# A minibinder against a Klebsiella pneumoniae fimbrial chaperone

The starting design is an 86-residue minibinder that pairs its strands with those of a fimbrial biogenesis chaperone from Klebsiella pneumoniae. Every structure here is computed, and every statement about binding is inferred from those structures rather than measured.

Target (possibly one domain of the protein): MTCLFAPSLAQDRESLFWLNIKTIPSVKKNEVQANTLQLAIKKRLKFIYRPSAVKGLPEENADKLVWKKIGNQIQVTNPTPFYMNFSVITVGGKTFKPTLPEQTYVAPATERLFTIPAGAVGNTISWKIINDYGTSGKEFHSKY

Starting design: GKYRYAEASIEPPPDADDDDDDDRSRIVVRVLSVDDDGSVELEIRIYDPNDNRLAPAAVARVSTRSNGILVLRPDGRLAPRPRDLQ

Backbone model:
Amino acid sequence: MTCLFAPSLAQDRESLFWLNIKTIPSVKKNEVQANTLQLAIKKRLKFIYRPSAVKGLPEENADKLVWKKIGNQIQVTNPTPFYMNFSVITVGGKTFKPTLPEQTYVAPATERLFTIPAGAVGNTISWKIINDYGTSGKEFHSKY
Amino acid sequence: GKYRYAEASIEPPPDADDDDDDDRSRIVVRVLSVDDDGSVELEIRIYDPNDNRLAPAAVARVSTRSNGILVLRPDGRLAPRPRDLQ
Repeated sequence: MTCLFAPSLAQDRESLFWLNIKTIPSVKKNEVQANTLQLAIKKRLKFIYRPSAVKGLPEENADKLVWKKIGNQIQVTNPTPFYMNFSVITVGGKTFKPTLPEQTYVAPATERLFTIPAGAVGNTISWKIINDYGTSGKEFHSKY
Repeated sequence: GKYRYAEASIEPPPDADDDDDDDRSRIVVRVLSVDDDGSVELEIRIYDPNDNRLAPAAVARVSTRSNGILVLRPDGRLAPRPRDLQ
């Protein structure tokens, strides 16, 4: 059992937490195999709390994201009460490759900066988000 | 091999606000079971600062094939539910 003392959870927008799960193999004295490796399974999941006041679904609101170029970066602004979890972002024809876990989402009522991928041309952007069922759906398009 | 033990922890994102107030909510995660293949059954409870339940207690199975996001909906169901879509 584990407990997190969080700040007061907002009831008008989603909250995100990291859920870490580690499972450890059972090793009995008489079952050790000399040439077999058994590894712990580590999983890290996003856990999202959606209060009852937040109506609708993230994919119904993903068209509201606003994209703006700032120097060699792109700012996404998320005016919605949802975490927008990206399955893919394509900037100027190049797929953005996250290097940090927090680069995979943009929080409600906030913004995030991404470095424009090398070789991106033009001013187009497209994105897909991950829905409540863990799949990605329609592709959204904009210009920056 | 069999899996027998699991640990779960929950943490805020690294860019979360640093509010210093006495009224803190609690998120409680409990491992209910561990399957032989390493799948885990979890219980999640959320309380407001007055220890009132903010949502019904929710139980989820996190399989070795889980897709990395769990959403606790207002009805107390966790999404995705791997067996509900089949």

Binder strand 1 runs alongside target residues 18 to 24, strand 2 along the target's N-terminal strand, and strand 5 along target residues 46 to 50. Nonpolar binder side chains meet the target's Leu4, Phe17, Leu19, Ile21, Leu45 and Phe47.

Each mutant is compared with the baseline, the best design so far. Residues belong to the binder unless marked as the target's.

## Strand 5 and the surrounding surface

What happens when Tyr5Arg, Val71Ile and Pro80Leu go into the starting design? Predicted binding is about the same, so the baseline stays. Arg5 keeps the tyrosine's backbone hydrogen bond and side-chain contact with target Ile24, which suggests that strand 1 needs no ring here. Ile71 trades target Ile48 and Arg50 for Asp132, while Leu80, in a loop, only grazes the target Tyr133 that proline rested against.

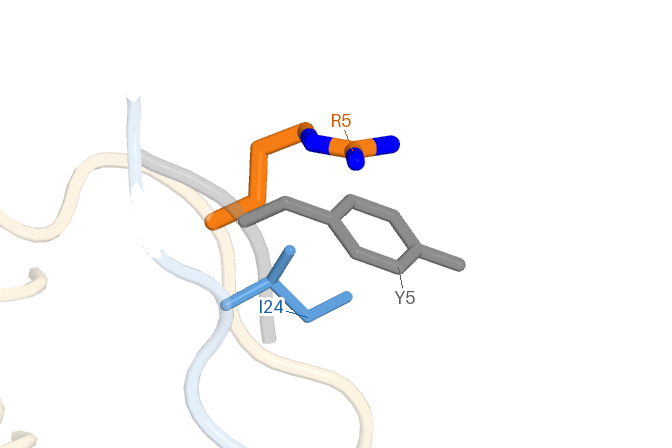
Tyr5Arg beside target Ile24, with the old side chain gray, the new one orange and the target blue. Throughout, dashed lines are the polar contacts of just the one model drawn; the description keeps to bonds found in a majority of the models.

How does a mutant with Asp23Pro, Val62Ile and Ile69Arg fare? It is predicted to bind much like the baseline and is not kept. Pro23 still hydrogen-bonds to target Ser8, and Ile62 on strand 4 still meets target Ile21 and Leu45. Arginine's long stem preserves the contacts of position 69 with target Lys46, Asn85 and Ile130. It also adds hydrogen bonds to the target backbone at Ile130 and Asn131, without a net gain for the mutant.

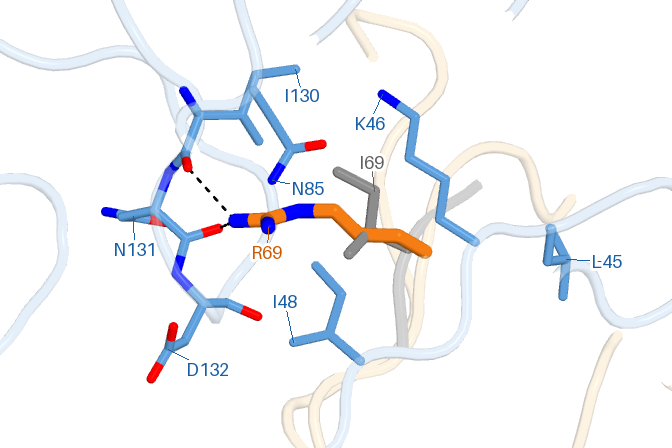
Ile69Arg among target Lys46, Asn85, Ile130 and Asn131.

What follows from Asp15Gly, Leu42Met and Val71Ile? The modelled interaction is essentially unchanged, and so is the baseline. Gly15 gives up a loop salt bridge to target Arg112, and Arg73 loses its bridge to target Asp132, though it also escapes the like charge of target Arg50. Met42 covers target Leu19 and Ile21 as leucine did, and Ile71 adds target Asp132 to valine's contacts. Neither salt bridge appears essential.

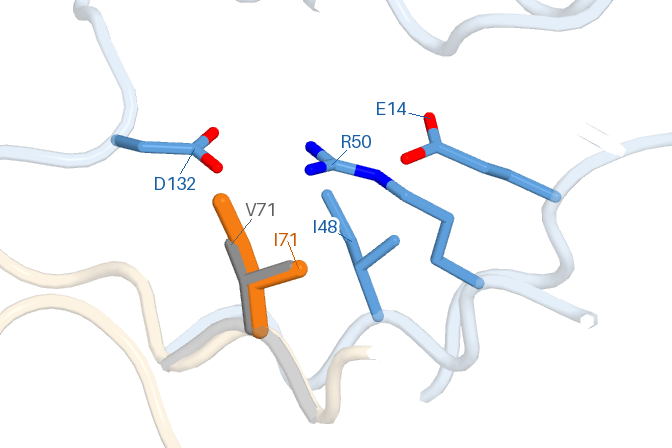
Val71Ile near target Ile48, Arg50 and Asp132.

## Strands 2, 4 and 5

What do Arg26Thr, Val62Ser and Leu72Gln do together? The mutant is predicted to bind worse and is dropped. On strand 2, Thr26 hardly reaches target Cys3 and Phe5, which arginine lay across. Ser62 likewise pulls away from target Ile21 and Leu45. Gln72 keeps its backbone bonds and adds target Tyr49, but places a polar amide against target Phe47. Reduced nonpolar contact is a plausible cause.

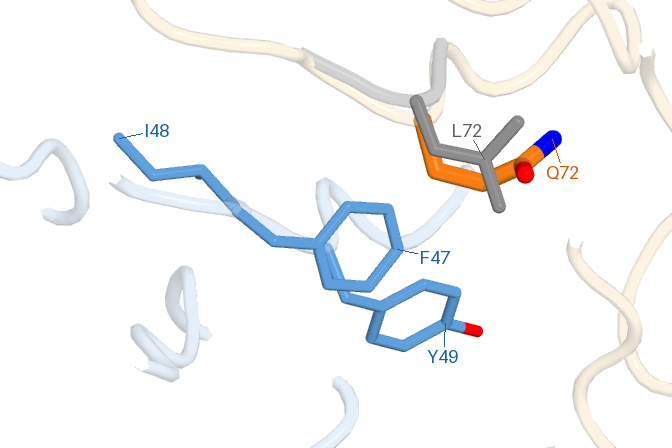
Leu72Gln beside target Phe47, Ile48 and Tyr49.

Where do Val28Glu, Val62Ile and Pro74Gly lead? The modelled interaction gets stronger, and this mutant becomes the baseline. Glu28 retains valine's contacts with target Met1 and Cys3, and Ile62 offers a larger nonpolar group to target Ile21 and Leu45. Just past strand 5, Gly74 exchanges proline's contacts with target Arg50 and Ser52 for a backbone hydrogen bond to that arginine. Glycine has the amide hydrogen that proline lacks, which may extend the strand pairing, though no replacement is isolated.

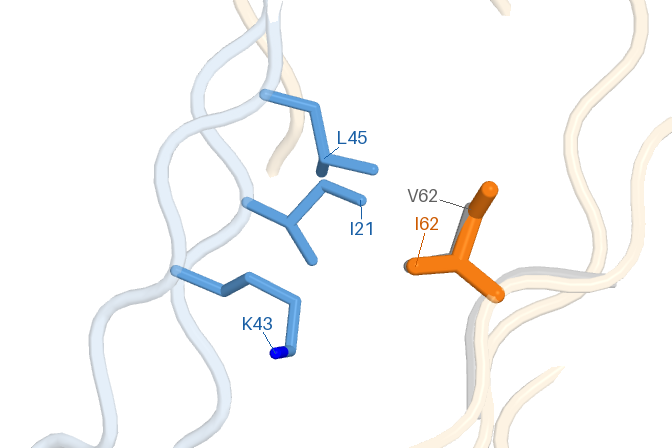
Val62Ile facing target Ile21, Lys43 and Leu45.

How does the new baseline take Glu7Leu, Ile69Glu and Leu70Tyr? Predicted binding is weaker, so none is kept. Leu7 holds its backbone bond to target Lys22 and gains contact with target Ile24. Glu69 loses target Ile48, and Tyr70 shifts from target Phe47 to Leu45. Strand 5 stays paired, so the cost may lie in putting a charge and a bulky ring where aliphatic side chains fit.

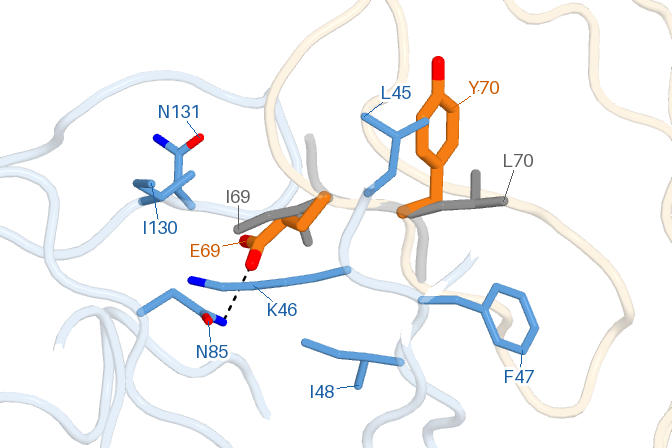
Ile69Glu and Leu70Tyr against target Leu45, Lys46, Phe47 and Ile48.

What about Tyr3Phe, Leu72Arg and Ala79Leu? The modelled interaction gets weaker, and the baseline stands. Phe3, in the N-terminal loop, settles against target Thr23, Ile24, Pro25 and Ile41, where the baseline's tyrosine makes little contact. However, Leu79 loses alanine's contact with target Asp132, and Val71 leaves target Ile48. Arg72 keeps leucine's partners but brings a charge beside target Phe47, probably a poor match for that nonpolar site.

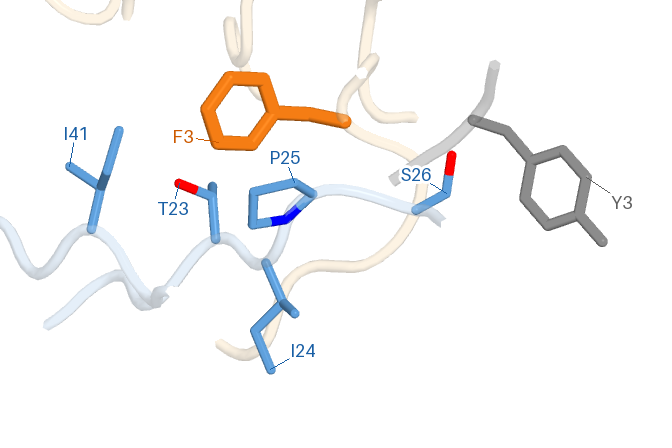
Tyr3Phe near target Thr23, Ile24, Pro25 and Ile41, with the old binder laid onto the new pose.

## The rim and the central strands

What is the effect of Arg4Lys, Asn67Thr and Pro80Leu? Predicted binding holds level, and the baseline is retained. Lys4 makes a backbone bond to target Ile24 and touches target Ser26, both of which arginine only skimmed. Thr67 brushes target Leu45 from a previously detached loop position. Leu80 stays against target Tyr133 and now bonds to the backbone of target Asp132. These peripheral adjustments seem to matter little.

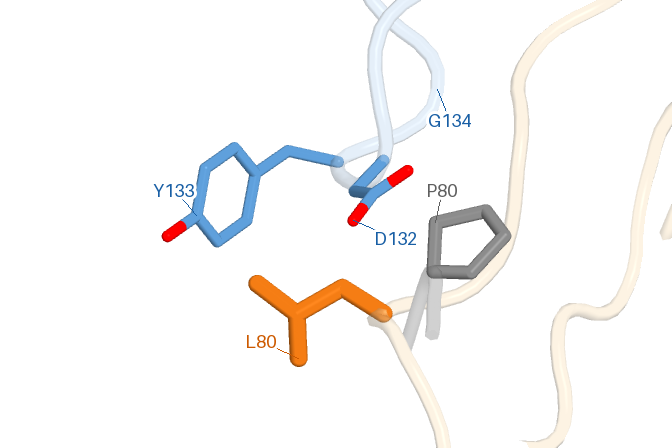
Pro80Leu beside target Asp132, Tyr133 and Gly134.

How do Glu28His, Leu70Asn and Gln86Ile compare with the baseline? They are predicted to bind far worse and are discarded. Asn70 maintains the backbone pairing with target Lys46 and Ile48 but loses target Phe47, consistent with a small polar group being unable to do leucine's job. His28 lets go of target Met1, and the terminal position 86 has no steady contact either way. Elsewhere, Ser9 loses its side-chain hydrogen bond to target Asn20, and Val29 leaves target Leu19.

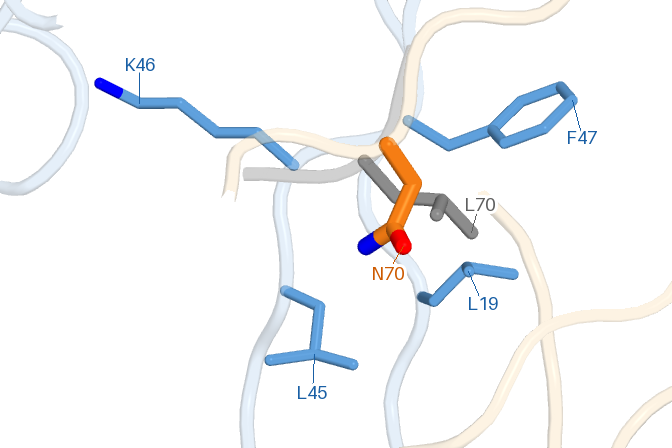
Leu70Asn near target Leu19, Leu45, Lys46 and Phe47.

What comes of Arg4Leu, Ala79Phe and Arg83Lys? There is no appreciable change in predicted binding, and none is carried forward. Leu4 finds target Thr23 and Pro25, the ring of Phe79 adds target Tyr133 to alanine's contact with Asp132, and Lys83 loses a faint touch on that tyrosine. Extra nonpolar contact at the rim apparently buys little.

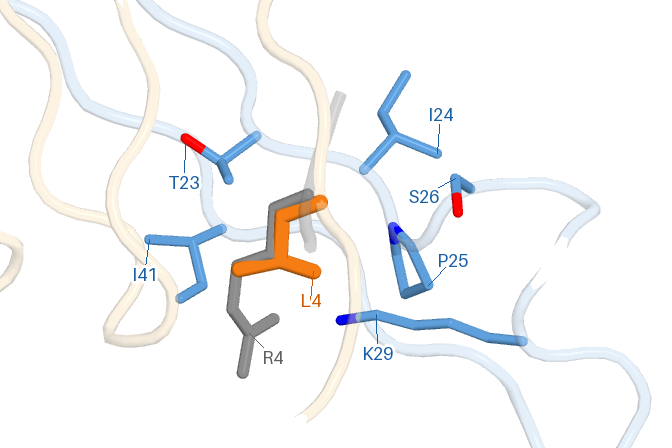
Arg4Leu near target Thr23, Ile24, Pro25 and Ser26.

## The surface around target Phe17 and Phe47

What happens with Ile10Val, Ile62Leu and Leu72Gln? Predicted binding is much weaker, so the baseline stays. Ile10 on strand 1 spans target Leu4, Phe17 and Phe47, whereas valine, a carbon shorter, reaches only Phe17. Leu62 keeps isoleucine's partners, and Gln72 again sets an amide beside target Phe47. That ring thus loses one nonpolar neighbour and sees another turn polar, which may explain the size of the drop.

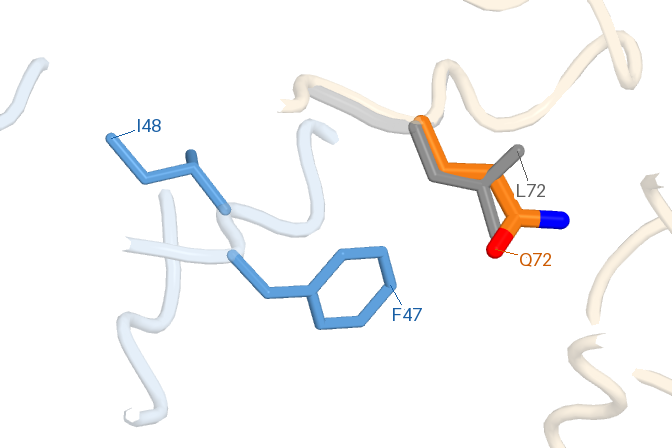
Leu72Gln next to target Phe47 and Ile48.

How does the combination of Glu28Arg, Val34Ile and Pro80Ala perform? It is predicted to bind worse and is set aside. Arg28 loses glutamate's hold on target Met1 and Cys3, and Ala80 keeps target Tyr133 but not Asp132. Ile34 gains a contact with target Thr23. Meanwhile, Ala8, Ser9 and Ile10 lose links to target Thr2, Asn20 and Leu4, respectively, so loosening around the target's N-terminal strand may be responsible.

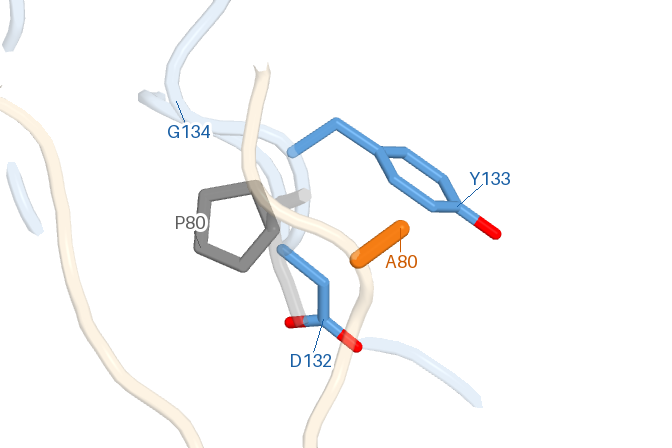
Pro80Ala beside target Asp132, Tyr133 and Gly134.

What do Glu7Ala, Asn67His and Arg73Asn bring? The modelled interaction stays about as strong, and the baseline remains. Position 7 binds target Lys22 through its backbone, which alanine can do as well as glutamate. His67 only grazes target Lys43 and Leu45, and Asn73 is as marginal to target Arg50 as arginine was. These side chains seem to carry little of the interface.

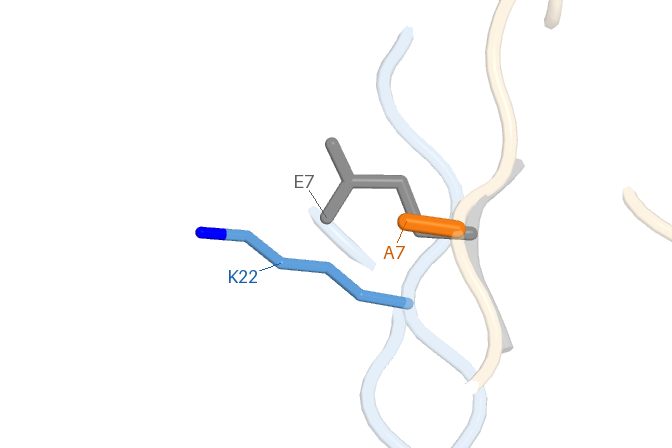
Glu7Ala opposite target Lys22.

What is the result of Ile10Val, Arg26Gly and Leu70Val? The modelled interaction gets far weaker, and the mutant is dropped. Val10 again fails to reach target Phe47, although it keeps target Leu4 this time. Gly26 has no side chain to lay over target Cys3 and Phe5, while Val70 retains leucine's contacts with less bulk. Ser9 also loses its side-chain bond to target Asn20. Shrinking these positions together probably leaves the interface underfilled.

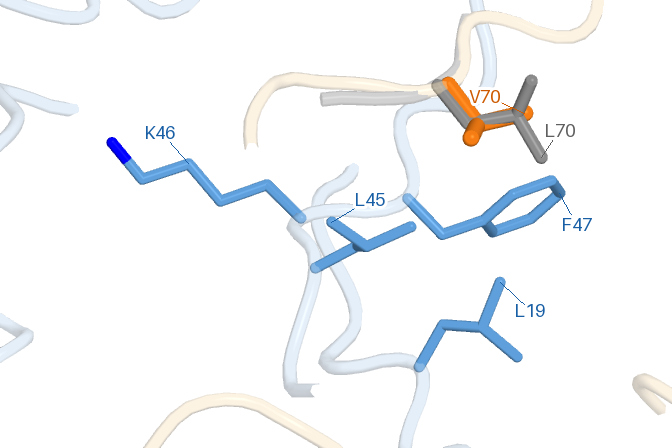
Leu70Val near target Leu19, Leu45, Lys46 and Phe47.

## The paired strands and their loops

How does the binder respond to Lys2Arg, Ile27Val and Gly38Asp? Predicted binding falls sharply, leaving the baseline in place. Val27 preserves strand 2's backbone bond to target Leu4 but no longer reaches target Phe17. Arg2 stays marginal near target Ser26, and Asp38 loses glycine's light touch on target Thr23. Contacts with target Leu9 and Ile21 also slip. A gap beside Phe17 could contribute, as could strain from replacing a glycine in strand 3.

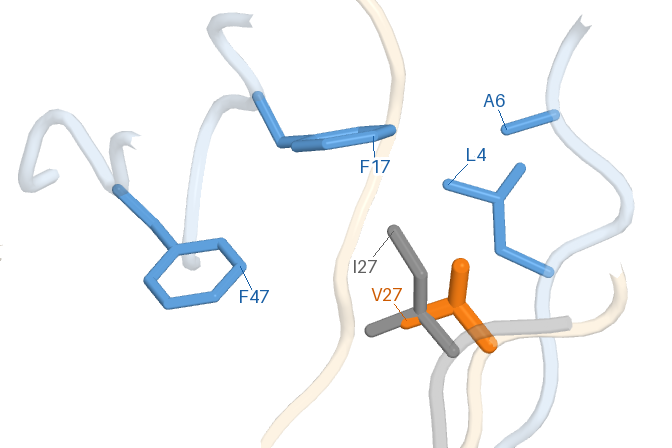
Ile27Val among target Leu4, Ala6, Phe17 and Phe47.

Where do Tyr3Phe, Arg26Ser and Ser66Pro leave the design? It is predicted to bind much worse, and none is kept. This time Phe3 merely brushes target Ser26, so its earlier fit is not dependable. Ser26 in the binder retains target Phe5 but loses target Cys3. Pro66 gives up a backbone hydrogen bond to target Lys43 and may constrain its loop. The side-chain bond from Ser9 to target Asn20 disappears here too.

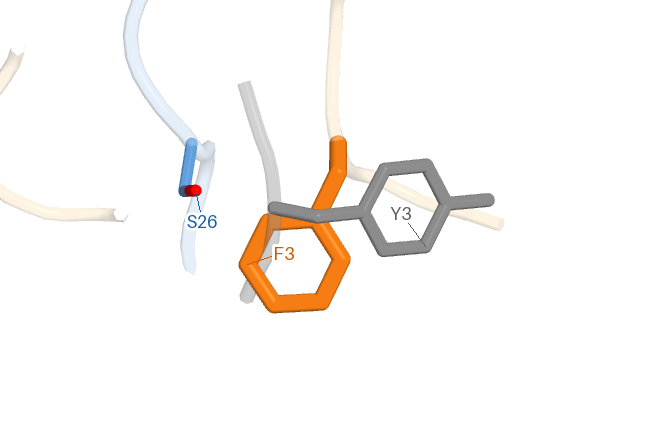
Tyr3Phe near target Ser26.

What do Tyr5Arg, Gly68Thr and Val71Ile achieve together? Predicted binding is stronger, and all are carried into a new baseline. Arg5 and Thr68 keep the existing backbone bonds to target Ile24 and Lys46, while Ile71 adds target Asp132 to its contacts with target Ile48 and Arg50. Elsewhere, Ile46 moves from target Phe47 to Leu9, Pro49 meets target Ser8, and Leu54 bonds to target Tyr49, though Asp23 and Thr64 lose hydrogen bonds.

Threonine favors an extended backbone and may steady the entry to strand 5. The other replacements appeared earlier without a gain, but with different companions, so Thr68 cannot take sole credit and the contacts do not settle the cause.

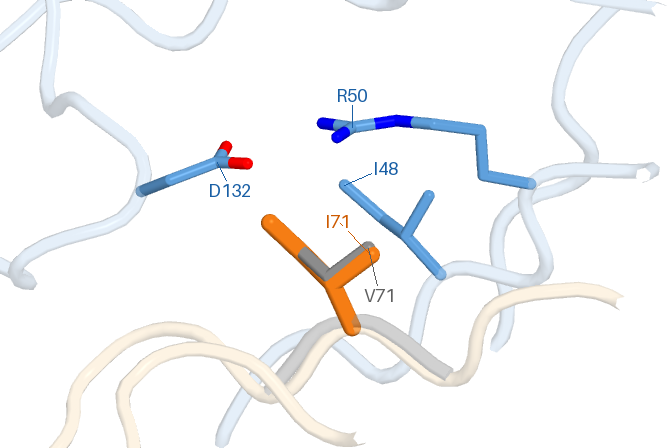
Val71Ile against target Ile48, Arg50 and Asp132.

## The complete interface

That mutant is the best overall. It carries Tyr5Arg, Val28Glu, Val62Ile, Gly68Thr, Val71Ile and Pro74Gly, has a confidently modelled interface, and is predicted to bind better than the starting design.

Final design: GKYRRAEASIEPPPDADDDDDDDRSRIEVRVLSVDDDGSVELEIRIYDPNDNRLAPAAVARISTRSNTILILRGDGRLAPRPRDLQ

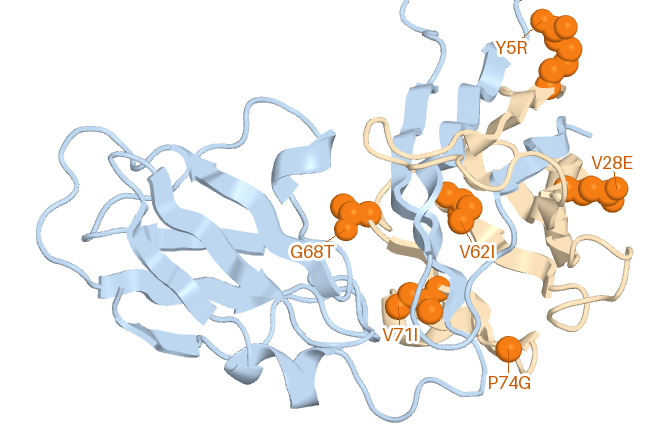
The final complex, with the target pale blue, the binder pale orange and side chains that differ from the start as orange spheres.

## What this target wants from a binder

The predictions favor backbone pairing along strands 1, 2 and 5, supported by full-sized aliphatic side chains. Ile10 and Ile27 meet target Phe17, Ile10, Leu70 and Leu72 surround target Phe47, and Ile62 covers target Ile21 and Leu45. Along the target's N-terminal strand, they favor a long side chain such as Arg26, together with Glu28. Ser9's hydrogen bond to target Asn20 looks worth preserving, and Thr68, Ile71 and Gly74 suit strand 5 and its ends.

Because replacements came in groups, the warnings are patterns rather than isolated effects. Weaker predicted binding accompanies valine at 10 or 27, a short residue at 26, histidine or arginine at 28, serine at 62, and every departure from leucine tried at 70 or 72. Positions 4, 5, 67 and 73 appear more tolerant, and added contacts at the rim are no substitute for a well-filled nonpolar centre.